Reading a nanobody interface through its side chains

The target is a STAS domain-containing protein from a Calditrichota bacterium.

Target sequence: MEYRSEVKDGILHIHISGNIIFEETADFSRYLDSLLTEEFSAAVLNFSGVTGITSSAIGAVIDFHQKLTAKGRTMRIEGMSEKAYSVFKYFKLDQLFPIER

Starting nanobody, numbered sequentially along the chain: QVQLVESGGGLVQAGDSLRLSCAASGRTSDISEMAWFRQAPGKEREFVAAINLRSSYTYYADSVRGRFTISKDNAKNTVNLRMNSLKSEDTAIYYCAATPRGVFVRSFKESEYNYWGQGTQVTVSS

Predicted starting complex, target first:
Amino acid sequence: MEYRSEVKDGILHIHISGNIIFEETADFSRYLDSLLTEEFSAAVLNFSGVTGITSSAIGAVIDFHQKLTAKGRTMRIEGMSEKAYSVFKYFKLDQLFPIER
Amino acid sequence: QVQLVESGGGLVQAGDSLRLSCAASGRTSDISEMAWFRQAPGKEREFVAAINLRSSYTYYADSVRGRFTISKDNAKNTVNLRMNSLKSEDTAIYYCAATPRGVFVRSFKESEYNYWGQGTQVTVSS
């Protein structure tokens, strides 16, 4: 798994690549949590490099969204594959935050 | 501009401990993560440990996990590397490095780091 983020104009851009399997979820969640102390009003998760995602990794995304919302911040996802989108839609996550394919 | 200056290197015996320090000066708001890299003779520079300066979250290479501890001292604008249970394989020049403001990485690739110190030699004798 590779993670890279930058803050530009008050927007946190998070670039994720690789296969987010169960064993990677703790590191993924820890990475997302490490960014909460930065100054931004919105987060954009770029999934264009994501080759697979498990239910535990989806849980980490939901948890991050909840933490952002608690601070009045917004979240959206971009670059999501059709396969990953179908999973997020099954959990009705497209009703919680914008997802662009 | 940010300047990074390492100190604390030296010659020690295997099993000893050593503490490295990296002092940051200049526009220290221009950096987001600090890291230690090392380069043994004839090898590529490799990642050792990193710290996110605002969150204090830390990261370690597998080869040093459990033996090395990275920490920061905000009052002195320093990042420290405590190295315990040193092995001959830890012999290297140790470099302090930092990412630009707003950049947060988990690849720990050299190209992500804009600021570098001059290095401090650590030699571990058997």

Every structure and outcome here reflects a computed view of the interface rather than a laboratory measurement.

Problem. Does N52L/G102R make the starting nanobody a better or a worse predicted binder?

Solution. A worse one, so the start remains the working design. In CDR2, N52 grazes target S34 and E38, while leucine grazes only S34. In CDR3, arginine keeps G102's backbone hydrogen bond with target V7 and also rests against that residue, but binder E112 loses its packing against target R4. This trial cannot separate the two replacements.

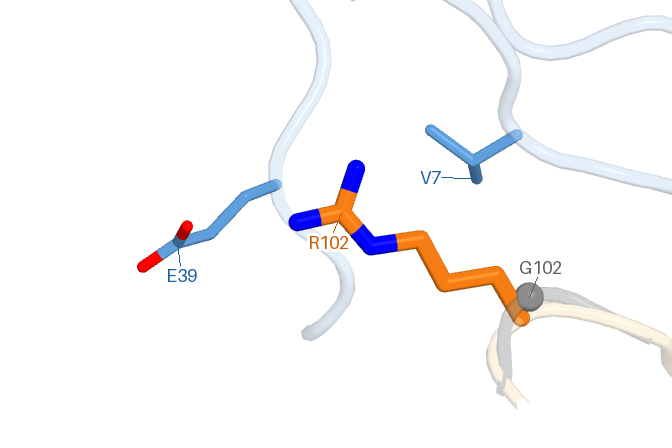
G102R beside target V7 and E39, with the old side chain gray, the new one orange and target residues blue. Here and below, any dashes link polar atoms that lie close in one sampled model; some don't hold up in repeat predictions, and the text doesn't count them.

Problem. True or false: S56G strengthens predicted binding.

Solution. False; predicted binding is essentially unchanged, and the replacement is not kept. Neither serine nor glycine makes a lasting target contact at this CDR2 position, which suggests that the side chain contributes little.

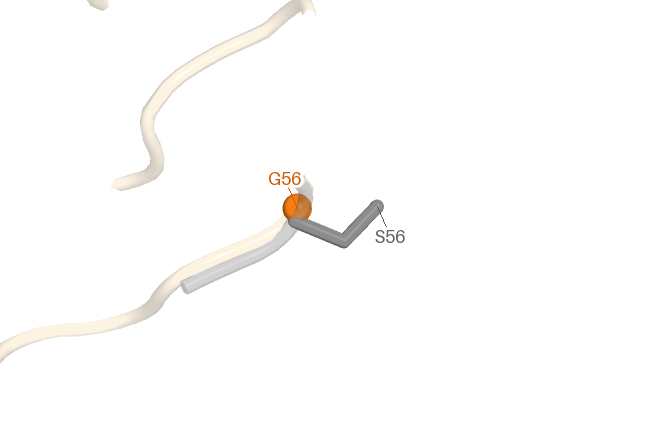
S56G, with no target residue near enough to draw.

Problem. How does M34V/F108Y affect the modelled bound state?

Solution. It is stabilised, and both replacements enter the working design. Binder positions 34, in CDR1, and 108, in CDR3, have no steady contact with the target before or after. Elsewhere, binder Y59 gains a hydrogen bond to target S34. An indirect effect on loop shape is possible, but neither replacement can be credited alone.

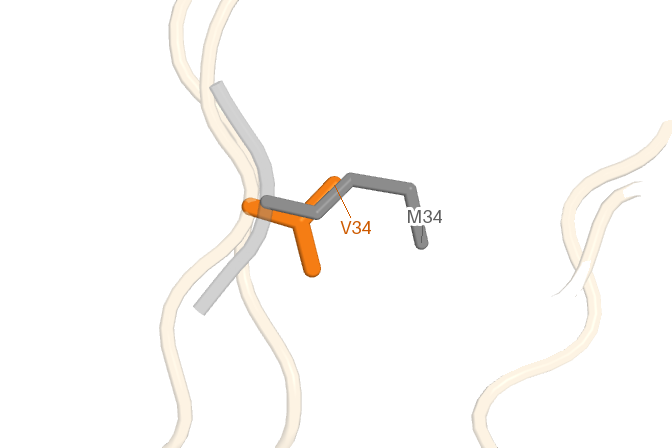
M34V, with no target residue near enough to draw.

Problem. On this new background, does S56G give a better or a worse predicted binder?

Solution. Neither; it stays comparable, and serine is retained. Position 56 again makes no steady target contact. Nearby, binder R54 loses its salt bridge with target E38 at no evident cost, so that bridge may not be decisive.

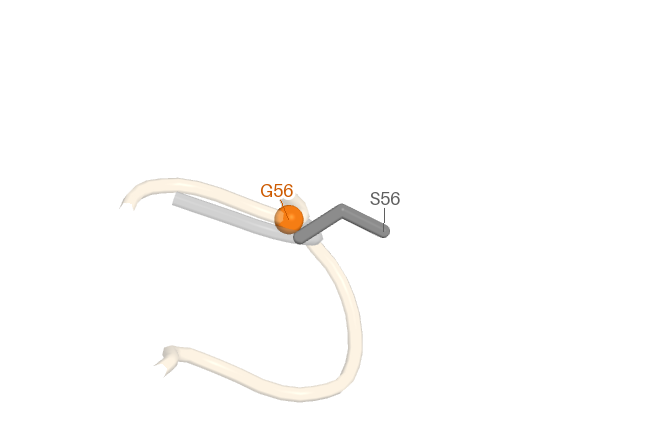
S56G, with no target residue close enough to appear.

Problem. True or false: R54E/F104W improves predicted binding.

Solution. False; predicted binding is far weaker, and the pair is dropped. The variant cannot be placed reliably on the target. In the working design, R54 in CDR2 hydrogen-bonds to the backbone of target T37 and forms salt bridges with E38 and E39. F104 in CDR3 pairs its backbone with target S5 and lies against L35 and E38. Glutamate may be repelled by the acidic patch, and tryptophan may be too large, but either or both could be responsible.

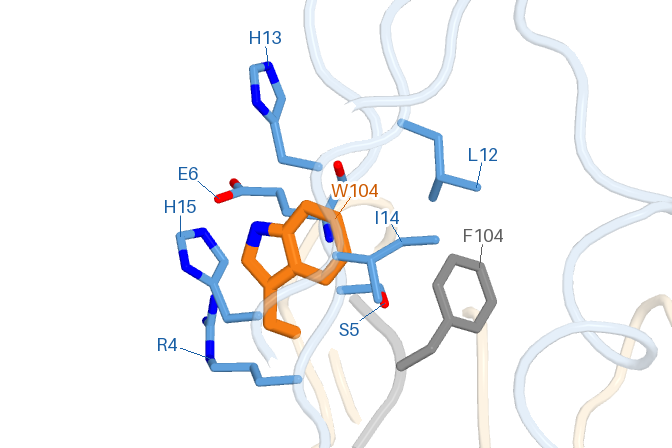
F104W overlaid on the working design's pose, with target residues including R4, S5, E6 and I14.

Problem. What does S55N/V105I do to the modelled bound state?

Solution. It is strongly destabilised, and neither replacement is kept. S55 in CDR2 sits against target S34 and T37, whereas asparagine hydrogen-bonds to T37 and the backbone of S34. In CDR3, isoleucine presses against target R4, which V105 only brushes. Meanwhile, binder Y57 loses contact with target D33, and binder Y59 loses its bond to target S34. The contacts do not explain so large a decline, but they show that local gains need not improve the whole.

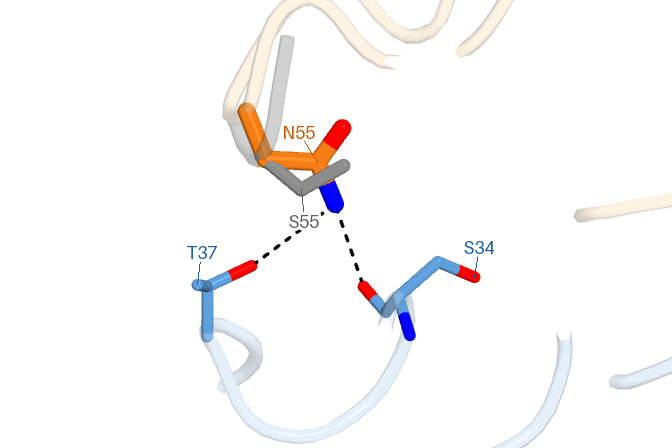
S55N beside target S34 and T37.

Problem. Is the nanobody predicted to bind better or worse with Y57D?

Solution. Worse, so tyrosine stays. Y57 in CDR2 lies across R30, D33 and S34 of a target helix. Aspartate forms a salt bridge with R30 and still touches S34, but leaves D33. Binder R54 also loses its bridge to target E39, and binder Y59 its bond to target S34. An exposed charge pair apparently cannot substitute for the broad ring.

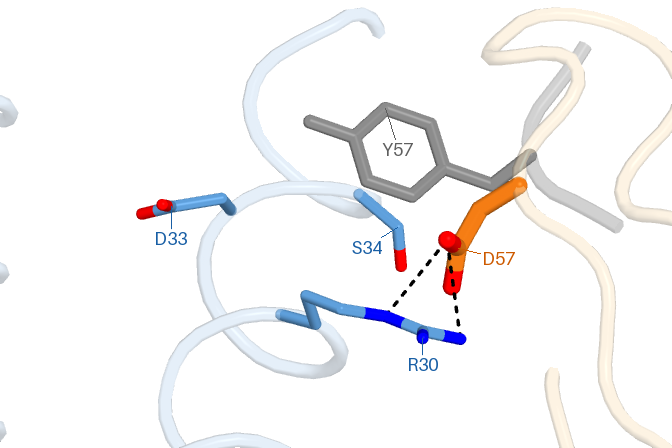
Y57D beside target R30, D33 and S34.

Problem. True or false: K109R strengthens predicted binding.

Solution. True, and R109 joins the working design. Both lysine and arginine form a salt bridge from this CDR3 position to target E2, though arginine's flat, branched tip may hold it more favorably. Binder Y57 now hydrogen-bonds to target D27 and meets Y31 while leaving D33. The links from binder R54 to target E39 and from binder Y59 to target S34 disappear. The benefit may therefore come partly from a resettled interface.

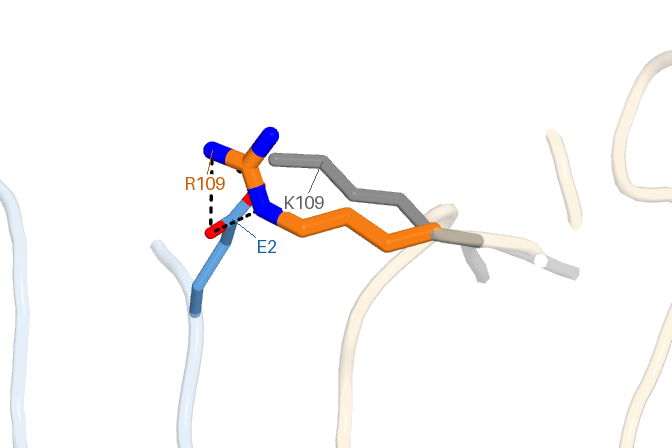
K109R beside target E2.

Problem. How would you characterise the impact of Y57D/S107G on the modelled bound state?

Solution. It is greatly destabilised, and the pair is discarded. Aspartate again forms a salt bridge with target R30, but gives up tyrosine's bond to D27 and its contact with Y31. In CDR3, S107 rests against target E2, which glycine only skims. Binder R106 also loses its salt bridge with target D27. Both loops thus let go of D27, although each replacement's share is unknown.

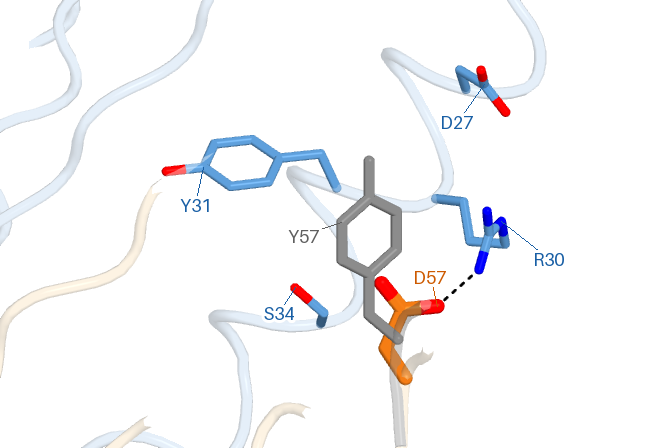
Y57D beside target D27, R30, Y31 and S34.

Problem. Does R54K/Y57T make a better or a worse predicted binder?

Solution. A worse one, and the working design stands. Lysine preserves R54's hydrogen bond to the backbone of target T37 but not its salt bridge with E38. Threonine still meets target R30 and S34 but not D27 or Y31, and binder V105 comes away from target R4. Keeping a charge and a hydroxyl seems insufficient when both side chains get shorter, though their effects cannot be separated.

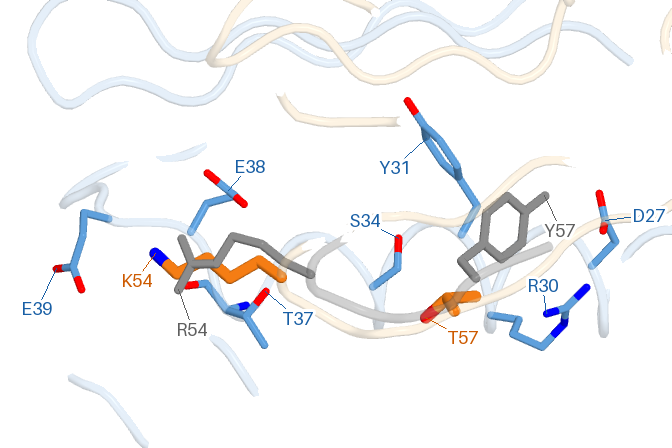
Y57T and R54K with target D27, R30, Y31, S34, T37, E38 and E39.

Problem. True or false: R106Y improves predicted binding.

Solution. False; predicted binding weakens sharply, and arginine stays. No dependable bound arrangement emerges. R106 in CDR3 pairs its backbone with target Y3, hydrogen-bonds to the backbone of M1, lies against Y3 and Y31, and forms a salt bridge with D27. Tyrosine could supply packing surface, but probably lacks the charge and flexible reach to link the target's strand and helix this way.

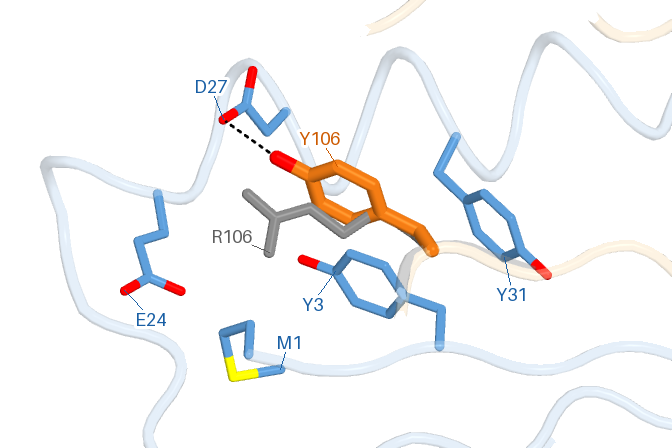
R106Y among target M1, Y3, E24, D27 and Y31.

Problem. What is the effect of S55Q/R106G on the modelled bound state?

Solution. It is severely destabilised, with no trustworthy placement, and both replacements are dropped. Glutamine puts a longer side chain where S55 meets target S34. Glycine removes the side chain that reaches target D27 and Y31. The previous trial makes the loss of R106 a plausible cause, but S55Q may contribute.

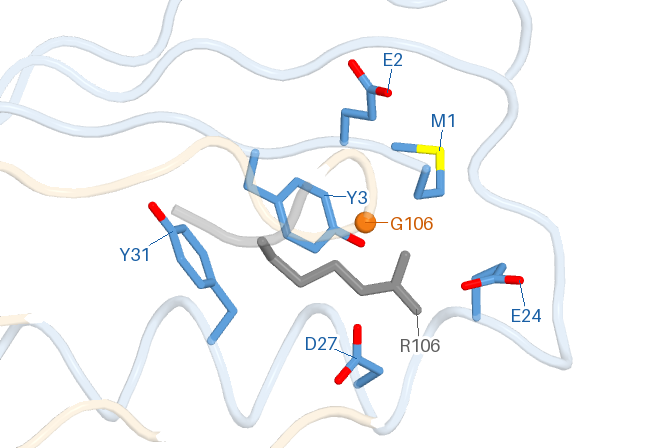
R106G overlaid on the working design's pose, with target residues including M1, Y3, D27 and Y31.

Problem. Would you expect a better or a worse binder from F104S/E112I?

Solution. A far worse one is predicted, and the pair is not kept. The binder's position on the target becomes uncertain. Serine removes the ring that lies against target L35 and E38, while isoleucine removes the CDR3 charge that pairs with target R4. Either loss could matter, and this trial isolates neither.

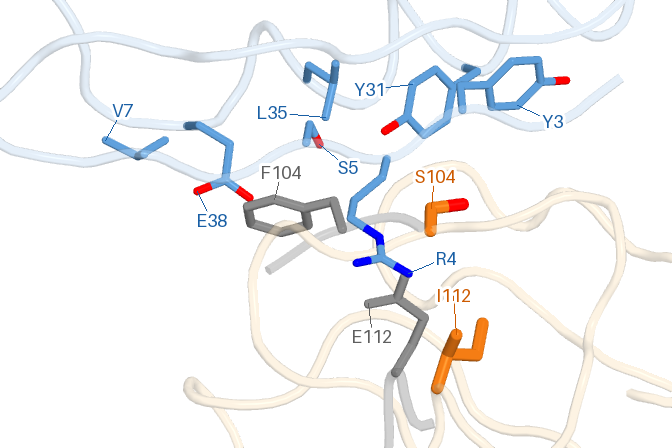
F104S and E112I with target residues including R4, S5, Y31, L35 and E38.

Problem. True or false: G102W strengthens predicted binding.

Solution. False; predicted binding is much weaker, so glycine remains. No convincing complex is modelled. G102 shares a backbone hydrogen bond with target V7, and a bulky, rigid ring may obstruct that close approach. The more flexible arginine preserved the bond in the first trial, so the position can hold a side chain, although that paired variant also fared worse.

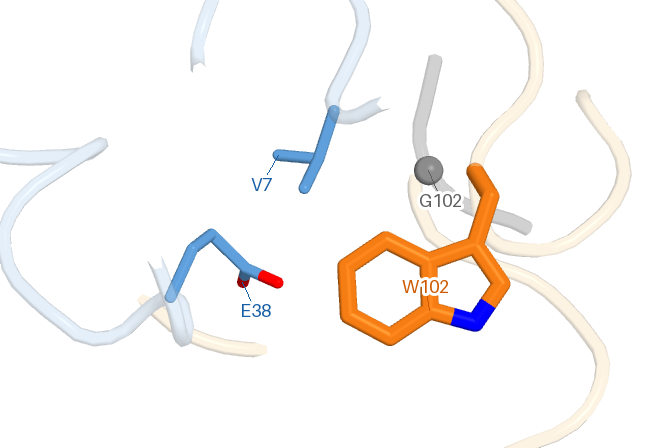
G102W overlaid on the working design's pose, near target V7 and E38.

Problem. How does the modelled bound state respond to Y57M?

Solution. It is strongly destabilised, and Y57 is retained. Methionine keeps contact with target S34 but loses tyrosine's packing against R30 and Y31 and its hydrogen bond to D27. A hydrophobic chain alone seems inadequate, probably because this site suits a flat surface with a polar tip.

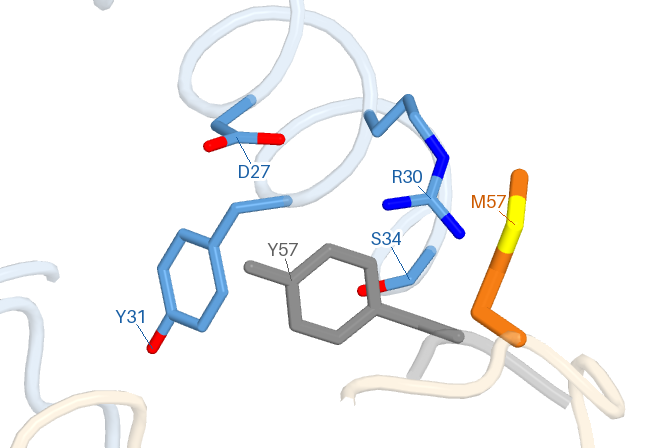
Y57M beside target D27, R30, Y31 and S34.

Problem. Does N52F make the nanobody a better or a worse predicted binder?

Solution. A better one, and F52 enters the working design. Asparagine only grazes target S34, whereas phenylalanine settles against both S34 and Y31. The ring probably covers helix surface that the small polar side chain leaves unused. Leucine did not reach Y31 in the earlier paired trial, suggesting that size and shape matter as well as hydrophobicity.

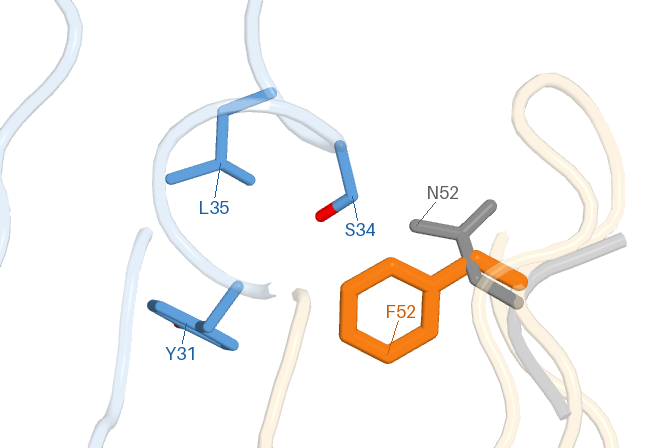
N52F beside target Y31, S34 and L35.

Problem. True or false: F104N improves predicted binding.

Solution. False; predicted binding drops steeply, and phenylalanine stays. The variant has no reliable bound position. F104 hydrogen-bonds through its backbone to target S5 and Y31, with its ring against L35 and E38. Asparagine could in principle make the same backbone bonds, so the result points to the ring as an anchor. With tryptophan and serine also faring poorly in paired trials, a nonpolar group of phenylalanine's size appears to fit best.

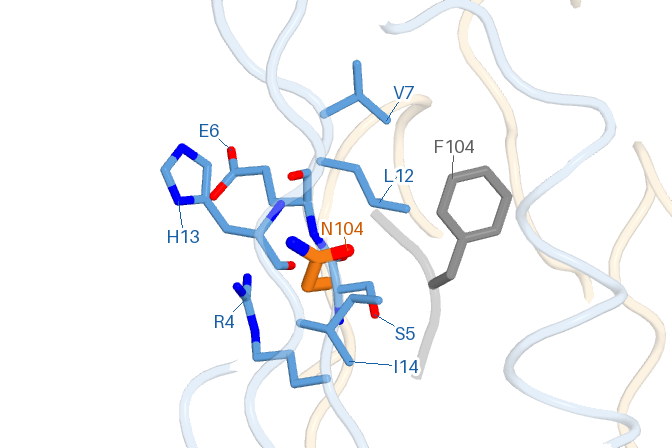
F104N overlaid on the working design's pose, with target residues including R4, S5, E6 and V7.

Problem. What impact does Y57K have on the modelled bound state?

Solution. It is greatly destabilised, and the replacement is dropped. Lysine touches target S34 but loses D27, R30 and Y31, and its charge may be unwelcome near R30. Binder R54 gains packing against target E38, while binder R106 loses its bond to the backbone of target M1. Like aspartate, threonine and methionine, lysine lacks the ring that seems to span this helix face.

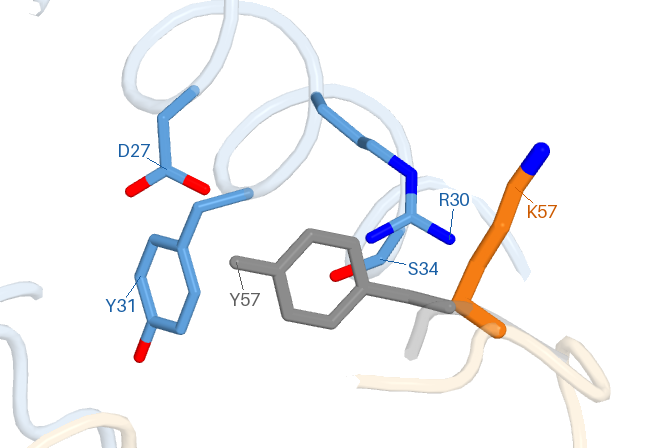
Y57K beside target D27, R30, Y31 and S34.

The best design overall carries M34V/N52F/F108Y/K109R. Its interface is modelled with confidence, and it is predicted to bind far better than the start.

Final sequence: QVQLVESGGGLVQAGDSLRLSCAASGRTSDISEVAWFRQAPGKEREFVAAIFLRSSYTYYADSVRGRFTISKDNAKNTVNLRMNSLKSEDTAIYYCAATPRGVFVRSYRESEYNYWGQGTQVTVSS

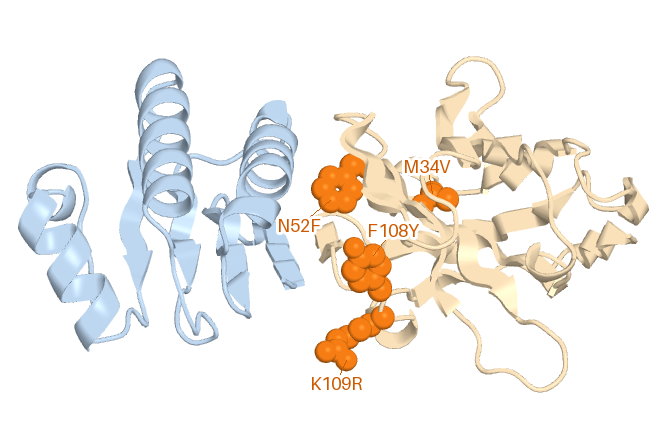
The final complex, with the target pale blue, the binder pale orange and side chains that differ from the start as orange spheres.

Against this target, the predictions favor a CDR3 that runs along the N-terminal strand, with binder G102, F104 and R106 pairing their backbones with target V7, S5 and Y3. They favor glycine at 102, phenylalanine at 104 against target L35 and E38, and arginine at 106 reaching target D27 and Y31. Complementary charges accompany this pairing: binder R109, preferred over lysine, meets target E2, and binder E112 meets target R4.

On the target helix, the predictions favor aromatic rings from CDR2. Binder F52 covers target Y31 and S34, while binder Y57 spans R30, Y31 and S34 and hydrogen-bonds to D27. Arginine at 54 and a small serine at 55 also appear suitable, though their replacements were only tried in pairs. Binder V34 and Y108 help as a pair without steady target contact, and position 56 tolerates serine or glycine.

The predictions argue against tryptophan at 102, a small polar residue at 104, giving up arginine at 106, and trading the ring at 57 for a nonaromatic side chain, even one that offers a new salt bridge.